Interviewer: The target is a DUF1652 domain-containing protein from the Pseudomonas syringae group: MYSKPDLQRVLETAFLPSRCECVIAGETFSVKLFNPESGDIELYVTGMPLSDLASSRSIAHLVLSLREQRDLMAKMELSMRRLA

The starting nanobody, numbered sequentially, is: EVQLLESGGGLVQAGDSLRLSCAASGRRSVIPTWGWFRQAPGKEREFVAAINVIGRKTYYADSVKGRFTISRDNAKNTVYLQMNSLKPEDTAIYYCAATDAVSYGYPDSESVYDYWGQGTQVTVSS

Computed backbone of the complex, before any changes:
Amino acid sequence: MYSKPDLQRVLETAFLPSRCECVIAGETFSVKLFNPESGDIELYVTGMPLSDLASSRSIAHLVLSLREQRDLMAKMELSMRRLA
Amino acid sequence: EVQLLESGGGLVQAGDSLRLSCAASGRRSVIPTWGWFRQAPGKEREFVAAINVIGRKTYYADSVKGRFTISRDNAKNTVYLQMNSLKPEDTAIYYCAATDAVSYGYPDSESVYDYWGQGTQVTVSS
């Protein structure tokens, strides 16, 4: 079990070089990842249950899932530019 | 600034199909979550369907499940609602909605959405 400050630190360092903002609100949390050079949003996910942060295993799974989603969003954005 | 433009509404007979479209303008990046809502005369606006960009996960109100299909075209930044087996109780103004976030929970609350269209009328005659 992690304290709230420890959870925030873990999440905010898990996505480097992307900058991460993590907000806990009530029984859910959100994660916003920014490109460190452009400042553009790479991924914004909301409404995740705090139960995803209940253990080291669930946090590791969450981080891997969010990294995969970030990569997928980047791939889709590139596809949109090429079709322009 | 994102603007949403619905189209495809009209007058049809019960049992018919209709396809609604909604396109986002003023933005080149993909919309993470689209939603459709509807408001019948004298009733509160209600959730119909939503779709996320990640995994193309879809959500439906029980009243439309099995009859309506939401889909999206990311290249055109457009969402669709295919409405089959229409009933008179489907008569409503249909609104598209969008947000910059992938919603991990069920995106059936109006507060999830930042951008709204003006609505398109769907009328189903008995």

Designer: All structures and binding changes here are a model's predictions, not observations.

Interviewer: What do K57I, T99S, P107L and S111E do to the nanobody?

Designer: They are predicted to strengthen binding greatly, giving us the current lead. None of these positions holds a steady target contact before or after. In CDR3, the binder's Val102 gains packing against target Val45, while its Tyr104 loses target Met48, which hardly explains so large a gain.

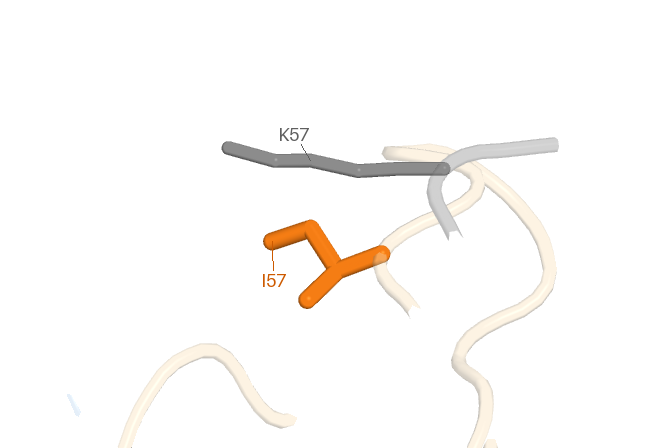
K57I, with the old side chain gray and the new one orange; target residues, otherwise blue, are too distant to appear. The close-ups each come from a single predicted structure, whose polar contacts are dashed; some don't hold up in repeat predictions, and the text doesn't count them.

Interviewer: What about I54F, A101L, S103D and G105S?

Designer: That variant is predicted to bind far worse. In the lead, CDR2's Ile54 rests on the target helix at Gln69, Leu72 and Met73. CDR3's Ala101 packs against target strand residues Tyr44 and Thr46, and Ser103 hydrogen-bonds to that threonine. Larger replacements might crowd these sites, but the variant cannot be placed reliably.

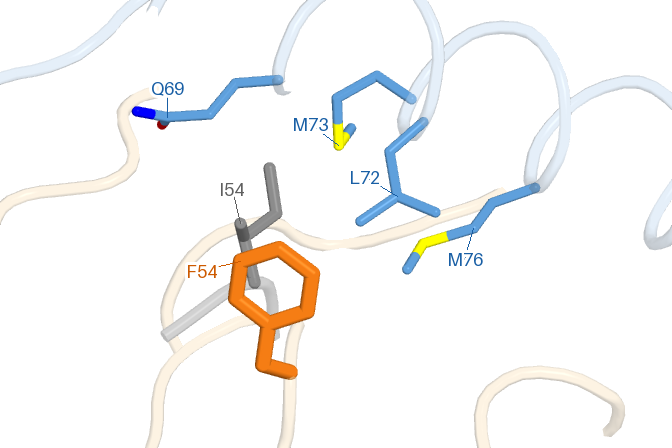
I54F laid onto the earlier pose, beside target Gln69, Leu72, Met73 and Met76.

Interviewer: And S29N alone, in CDR1?

Designer: It is predicted to be helpful and joins the lead. Serine only grazes target Glu77 and Met80, whereas asparagine packs against Glu77, probably thanks to its longer reach.

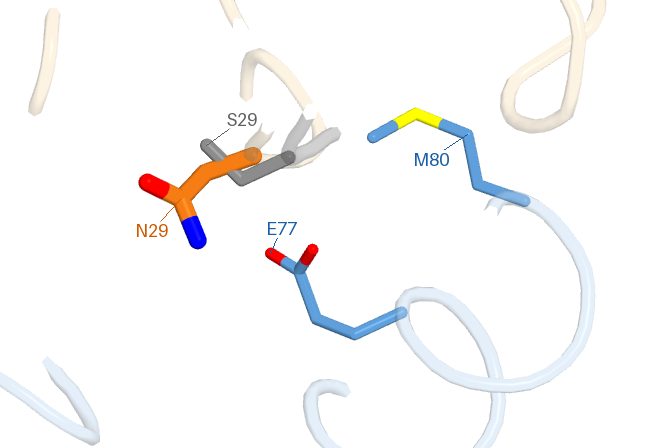
S29N beside target Glu77 and Met80.

Interviewer: How does I31V fare in the same loop?

Designer: It is predicted to weaken binding, so Ile31 stays. Neither side chain steadily touches the target, leaving the loss unexplained by contacts.

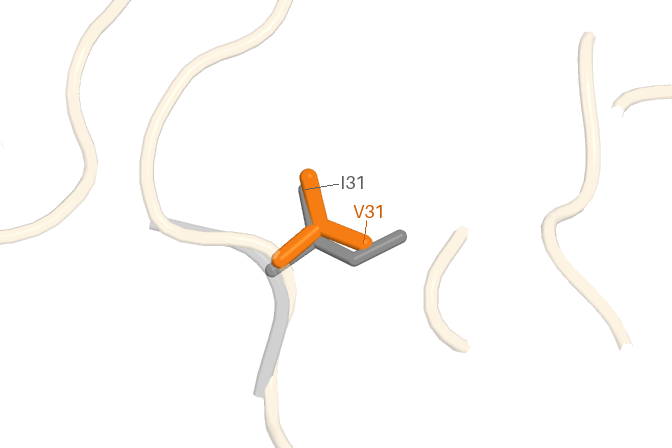
I31V, with no target residue close enough to draw.

Interviewer: What happens with G55R and Y106D?

Designer: The pair is predicted to bind better and is kept. Neither new residue has a steady contact, and Tyr106 had only brushed target Thr28. The binder's Val30 trades target Met80 for Met73, its Tyr104 gains target Gly47 and Met48, and its Ser103 loses the bond to target Thr46. The benefit may be indirect.

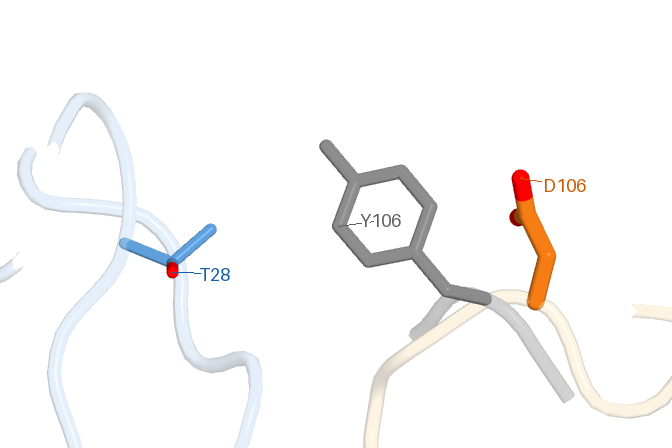
Y106D near target Thr28.

Interviewer: What about V30Y with V102W?

Designer: These are predicted to be very harmful. Tyr30 keeps valine's helix contacts and adds target Met80. Trp102 retains the backbone hydrogen bonds to target Tyr44 and Thr46 but loses the packing on Val45. The binder's Asn29 and Tyr104 lose hydrogen bonds to target Glu77 and Gln69, respectively, and its Ala101 leaves target Thr46. The added bulk may unseat the neighbors.

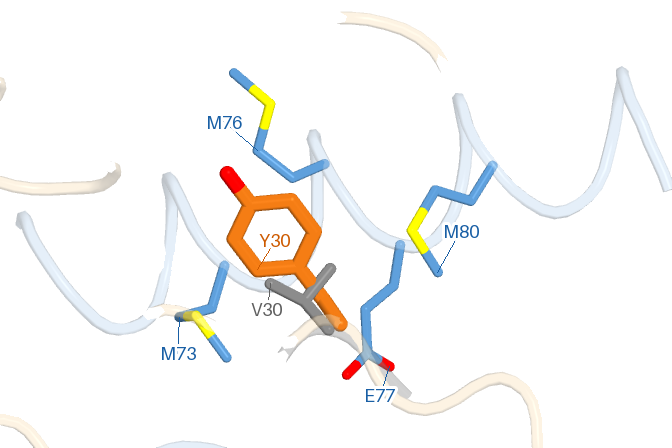
V30Y beside target Met73, Met76, Glu77 and Met80.

Interviewer: And R28S, V53A, I54F and S103R?

Designer: The set is predicted to weaken binding sharply. Ser28 removes a positive charge near target Arg81, Arg103 hydrogen-bonds to target Thr46, and Phe54 adds target Leu43 and Met76. Against those apparent gains, Ala53 gives up most of valine's contact with target Met76. No single cause can be separated out.

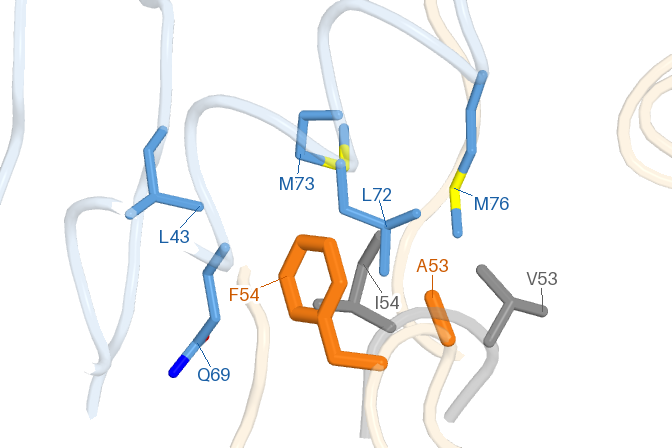
I54F and V53A near target Leu43, Gln69, Leu72, Met73 and Met76.

Interviewer: How about V53F, I54F, D100R and V102A?

Designer: This design is predicted to bind much worse. Phe53 adds target Leu72 and Phe54 adds target Leu43, while Arg100, like aspartate, just skims target Tyr44. Ala102 keeps its backbone bonds but no longer packs on target Val45. In the framework, Asn74 gains target Met76 and Ala75 loses target Leu83, suggesting that the binder shifts.

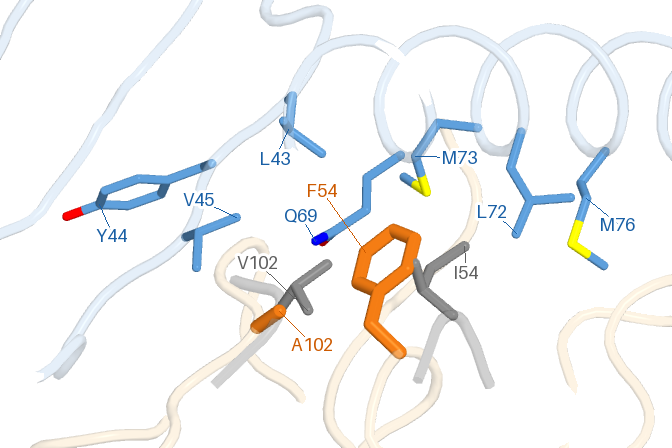
I54F and V102A near target Leu43, Tyr44, Val45, Gln69, Leu72, Met73 and Met76.

Interviewer: What comes of V30P, P32N, Y104I and G105A?

Designer: They are predicted to weaken binding severely. There is no trustworthy pose, so only the old contacts offer clues. The binder's Val30 has a backbone hydrogen bond to target Glu77, which proline could not donate. Isoleucine also lacks the hydroxyl with which Tyr104 presumably bonds to target Gln69.

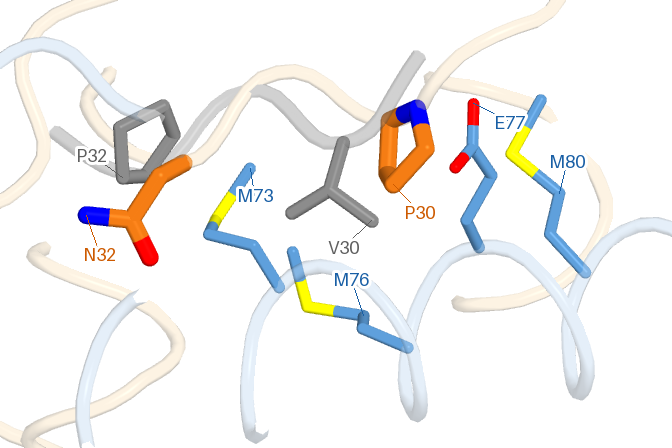
V30P and P32N with target Met73, Met76, Glu77 and Met80.

Interviewer: And N29Y, V30I, I54N and A101M?

Designer: That combination is predicted to be very harmful, and its placement is uncertain. Polar Asn54 may suit target Leu72 and Met73 poorly, Tyr29 gives up the amide that bonds to target Glu77, and Met101 could crowd the strand.

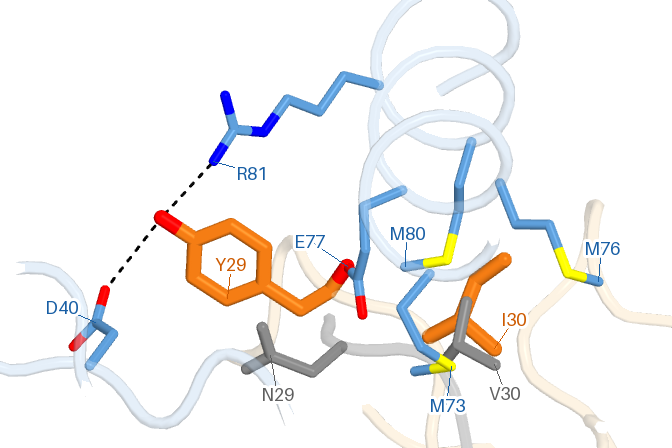
V30I and N29Y with target Asp40, Met73, Met76, Glu77, Met80 and Arg81.

Interviewer: What do D100T and Y104G do?

Designer: They are predicted to weaken binding greatly. Gly104 keeps the backbone bond to target Thr46 but loses tyrosine's packing on Val45, Gly47 and Met48 and its bond to Gln69. Thr100 loses only a faint touch on target Tyr44, so the missing tyrosine is the likelier cause.

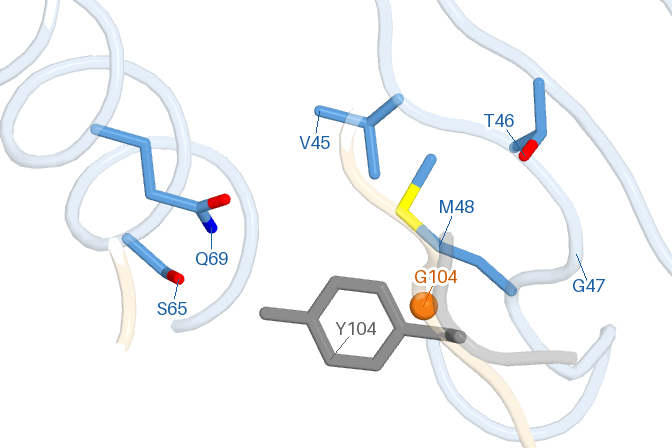
Y104G near target Val45, Thr46, Gly47, Met48, Ser65 and Gln69.

Interviewer: What about a step with N29S, G105Y, L107P and E111S?

Designer: It is predicted to strengthen binding and becomes the current lead. Gly105 only brushed target Thr46 and Gly47; tyrosine packs against both, and against Thr28, to which it also hydrogen-bonds. The other changes restore starting residues: Ser29 gives up asparagine's hold on target Glu77, while Pro107 and Ser111 make no steady contact. Tyr105 plausibly drives the gain, though it isn't isolated.

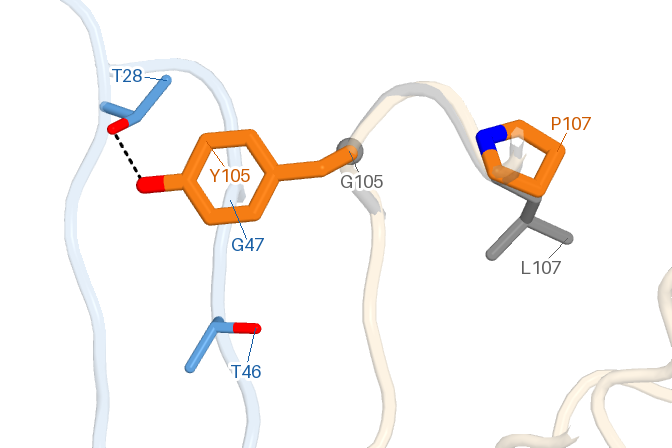
G105Y and L107P with target Thr28, Thr46 and Gly47.

Interviewer: And I54F by itself?

Designer: It is predicted to bind far worse. Phenylalanine trades target Leu72 for Met76. Meanwhile, the binder's Tyr104 loses its bond to target Gln69, and its Tyr105 stops packing on target Thr28. The rigid ring apparently fits less well than isoleucine, which may have contributed to the earlier losses involving Phe54.

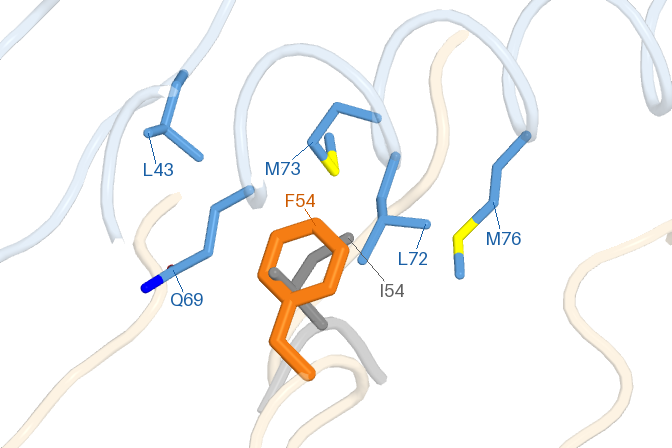
I54F among target Leu43, Gln69, Leu72, Met73 and Met76.

Interviewer: How do S29N, A101I, S103D and Y105F fare?

Designer: Together they are predicted to be very harmful. Asn29 reaches target Asp40 and Glu77, Ile101 keeps alanine's partners, and Asp103 meets target Val45. But Phe105 has no steady contact, and the binder's Val102 loses its backbone bond to target Thr46 and its packing on Val45. CDR3 seems to slip along the strand.

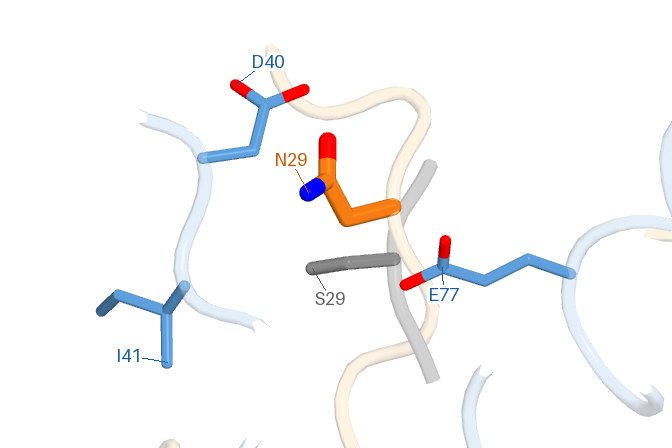
S29N near target Asp40, Ile41 and Glu77.

Interviewer: And S103E with Y105F?

Designer: The pair is predicted to weaken binding. Glu103 gains a hydrogen bond to target Thr46. Phe105 keeps tyrosine's packing but, lacking the hydroxyl, loses the bond to target Thr28. That bond may matter, though the added charge could also carry a cost.

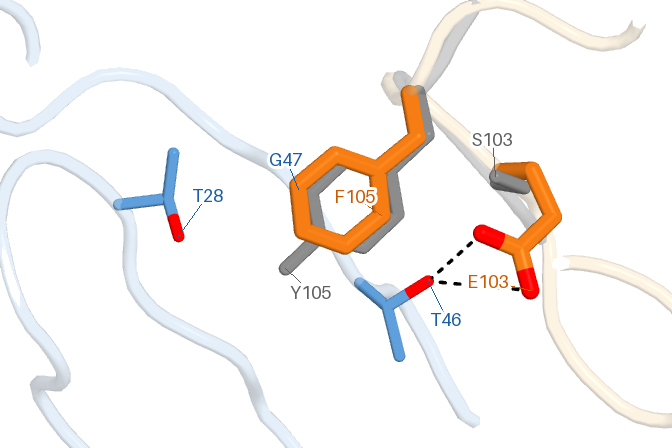
Y105F and S103E beside target Thr28, Thr46 and Gly47.

Interviewer: What about V30A and S103R?

Designer: This variant is predicted to bind much worse. Ala30 keeps target Met76 but loses Met73 and Glu77, backbone bond included, so it is probably too small. Arg103, like serine, only grazes target Thr46. The binder's Ala101 and Tyr105 stop packing on that threonine, and Tyr105 loses its bond to target Thr28.

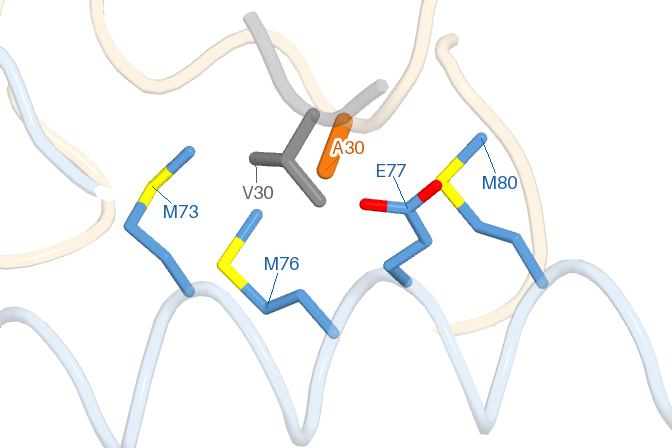
V30A beside target Met73, Met76, Glu77 and Met80.

Interviewer: And I31V, S103P, Y105G and D106Y?

Designer: They are predicted to be harmful. Gly105 forfeits tyrosine's contacts, Pro103 merely brushes target Thr46, and Val31 and Tyr106 have no steady partners. The binder's Val102 and Tyr104 both leave target Val45, though Tyr104 gains target Pro49. Looser strand packing may contribute, and I31V was already unfavorable alone.

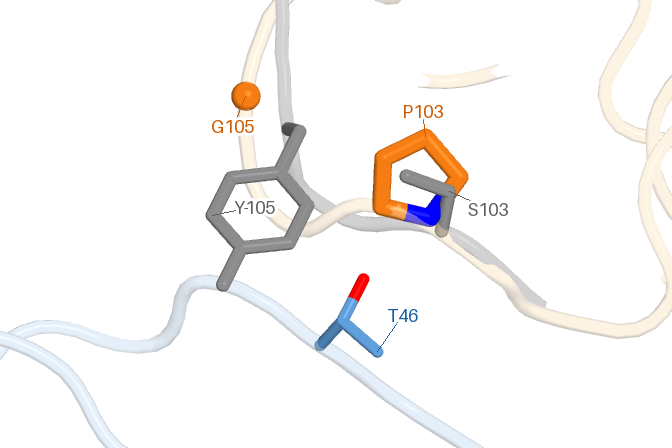
Y105G and S103P near target Thr46, with the old binder laid onto the new pose.

Interviewer: What happens with V30I and V53L?

Designer: They are predicted to be harmless, with about equal binding, so the lead stays. Ile30 preserves valine's contacts and adds target Met80, while Leu53 packs on target Met76, which valine only skims in this lead. The helix seems to tolerate slightly larger aliphatic side chains here without rewarding them.

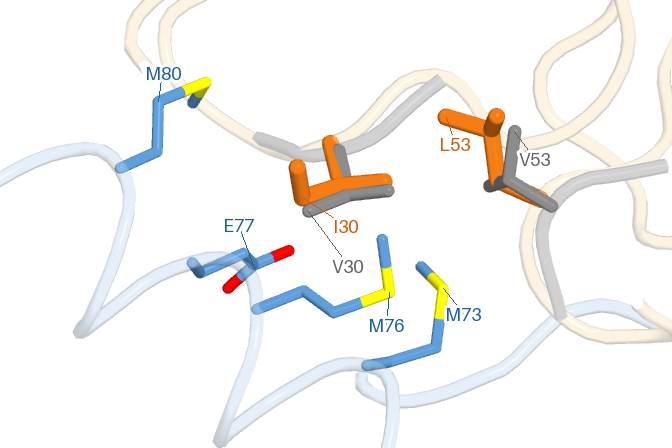
V30I and V53L beside target Met73, Met76, Glu77 and Met80.

Interviewer: How about S29L, A101V, V102N and Y105M?

Designer: These are predicted to weaken binding greatly. Leu29 gains packing on target Met80 and Arg81, Val101 keeps alanine's contacts, and Asn102 adds a bond to target Gln69. However, Met105 retains only a light touch on target Gly47, and the binder's Ile54 loses target Leu72. Those losses may outweigh the additions.

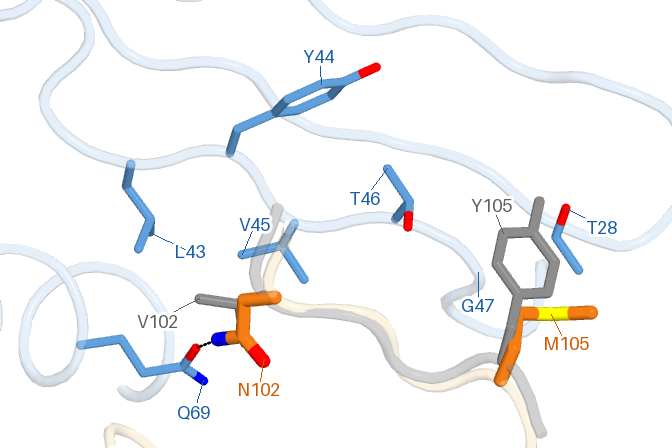
V102N and Y105M with target Thr28, Leu43, Tyr44, Val45, Thr46, Gly47 and Gln69.

Interviewer: Which design comes out best?

Designer: The lead from step twelve, which carries G55R, K57I, T99S, G105Y and Y106D and is predicted to bind far better than the start, with a confidently modelled interface: EVQLLESGGGLVQAGDSLRLSCAASGRRSVIPTWGWFRQAPGKEREFVAAINVIRRITYYADSVKGRFTISRDNAKNTVYLQMNSLKPEDTAIYYCAASDAVSYYDPDSESVYDYWGQGTQVTVSS

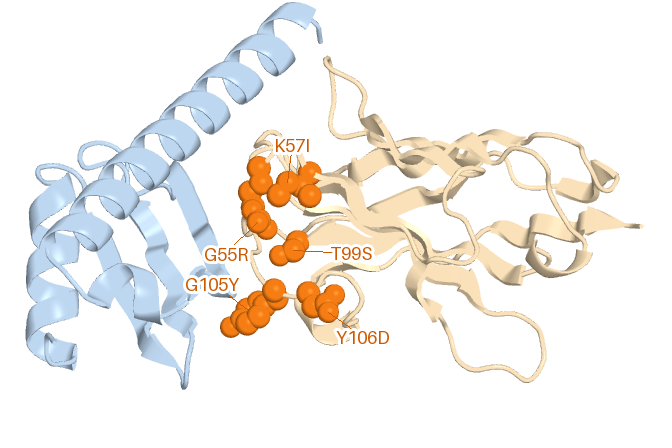
The final complex, with the target pale blue, the binder pale orange and side chains that differ from the start as orange spheres.

Interviewer: So what does this target want from a binder?

Designer: The predictions favor gripping its helix and strand together. On the helix, they favor branched aliphatic side chains: binder Val30, or isoleucine, against Met73, Met76 and Glu77, and binder Ile54 against Gln69, Leu72 and Met73. Framework Ala75 and Asn77 add packing on target Leu83 and Met80, respectively.

Along the strand, they favor a small Ala101, with Val102 and Tyr104 pairing their backbones to the target's Tyr44–Thr46 stretch and packing on its Val45. Binder positions 104 and 105 appear to suit tyrosine, whose ring packs while its hydroxyl can bond, to target Gln69 and Thr28, respectively.

The clearest changes to avoid are I54F and I31V, each unfavorable alone. Evidence from combined changes also argues against alanine, proline or tyrosine at binder position 30, charge at 103, and replacing either interface tyrosine. Extra contacts often accompany worse predicted binding, so preserving the existing fit seems to matter more than adding bulk.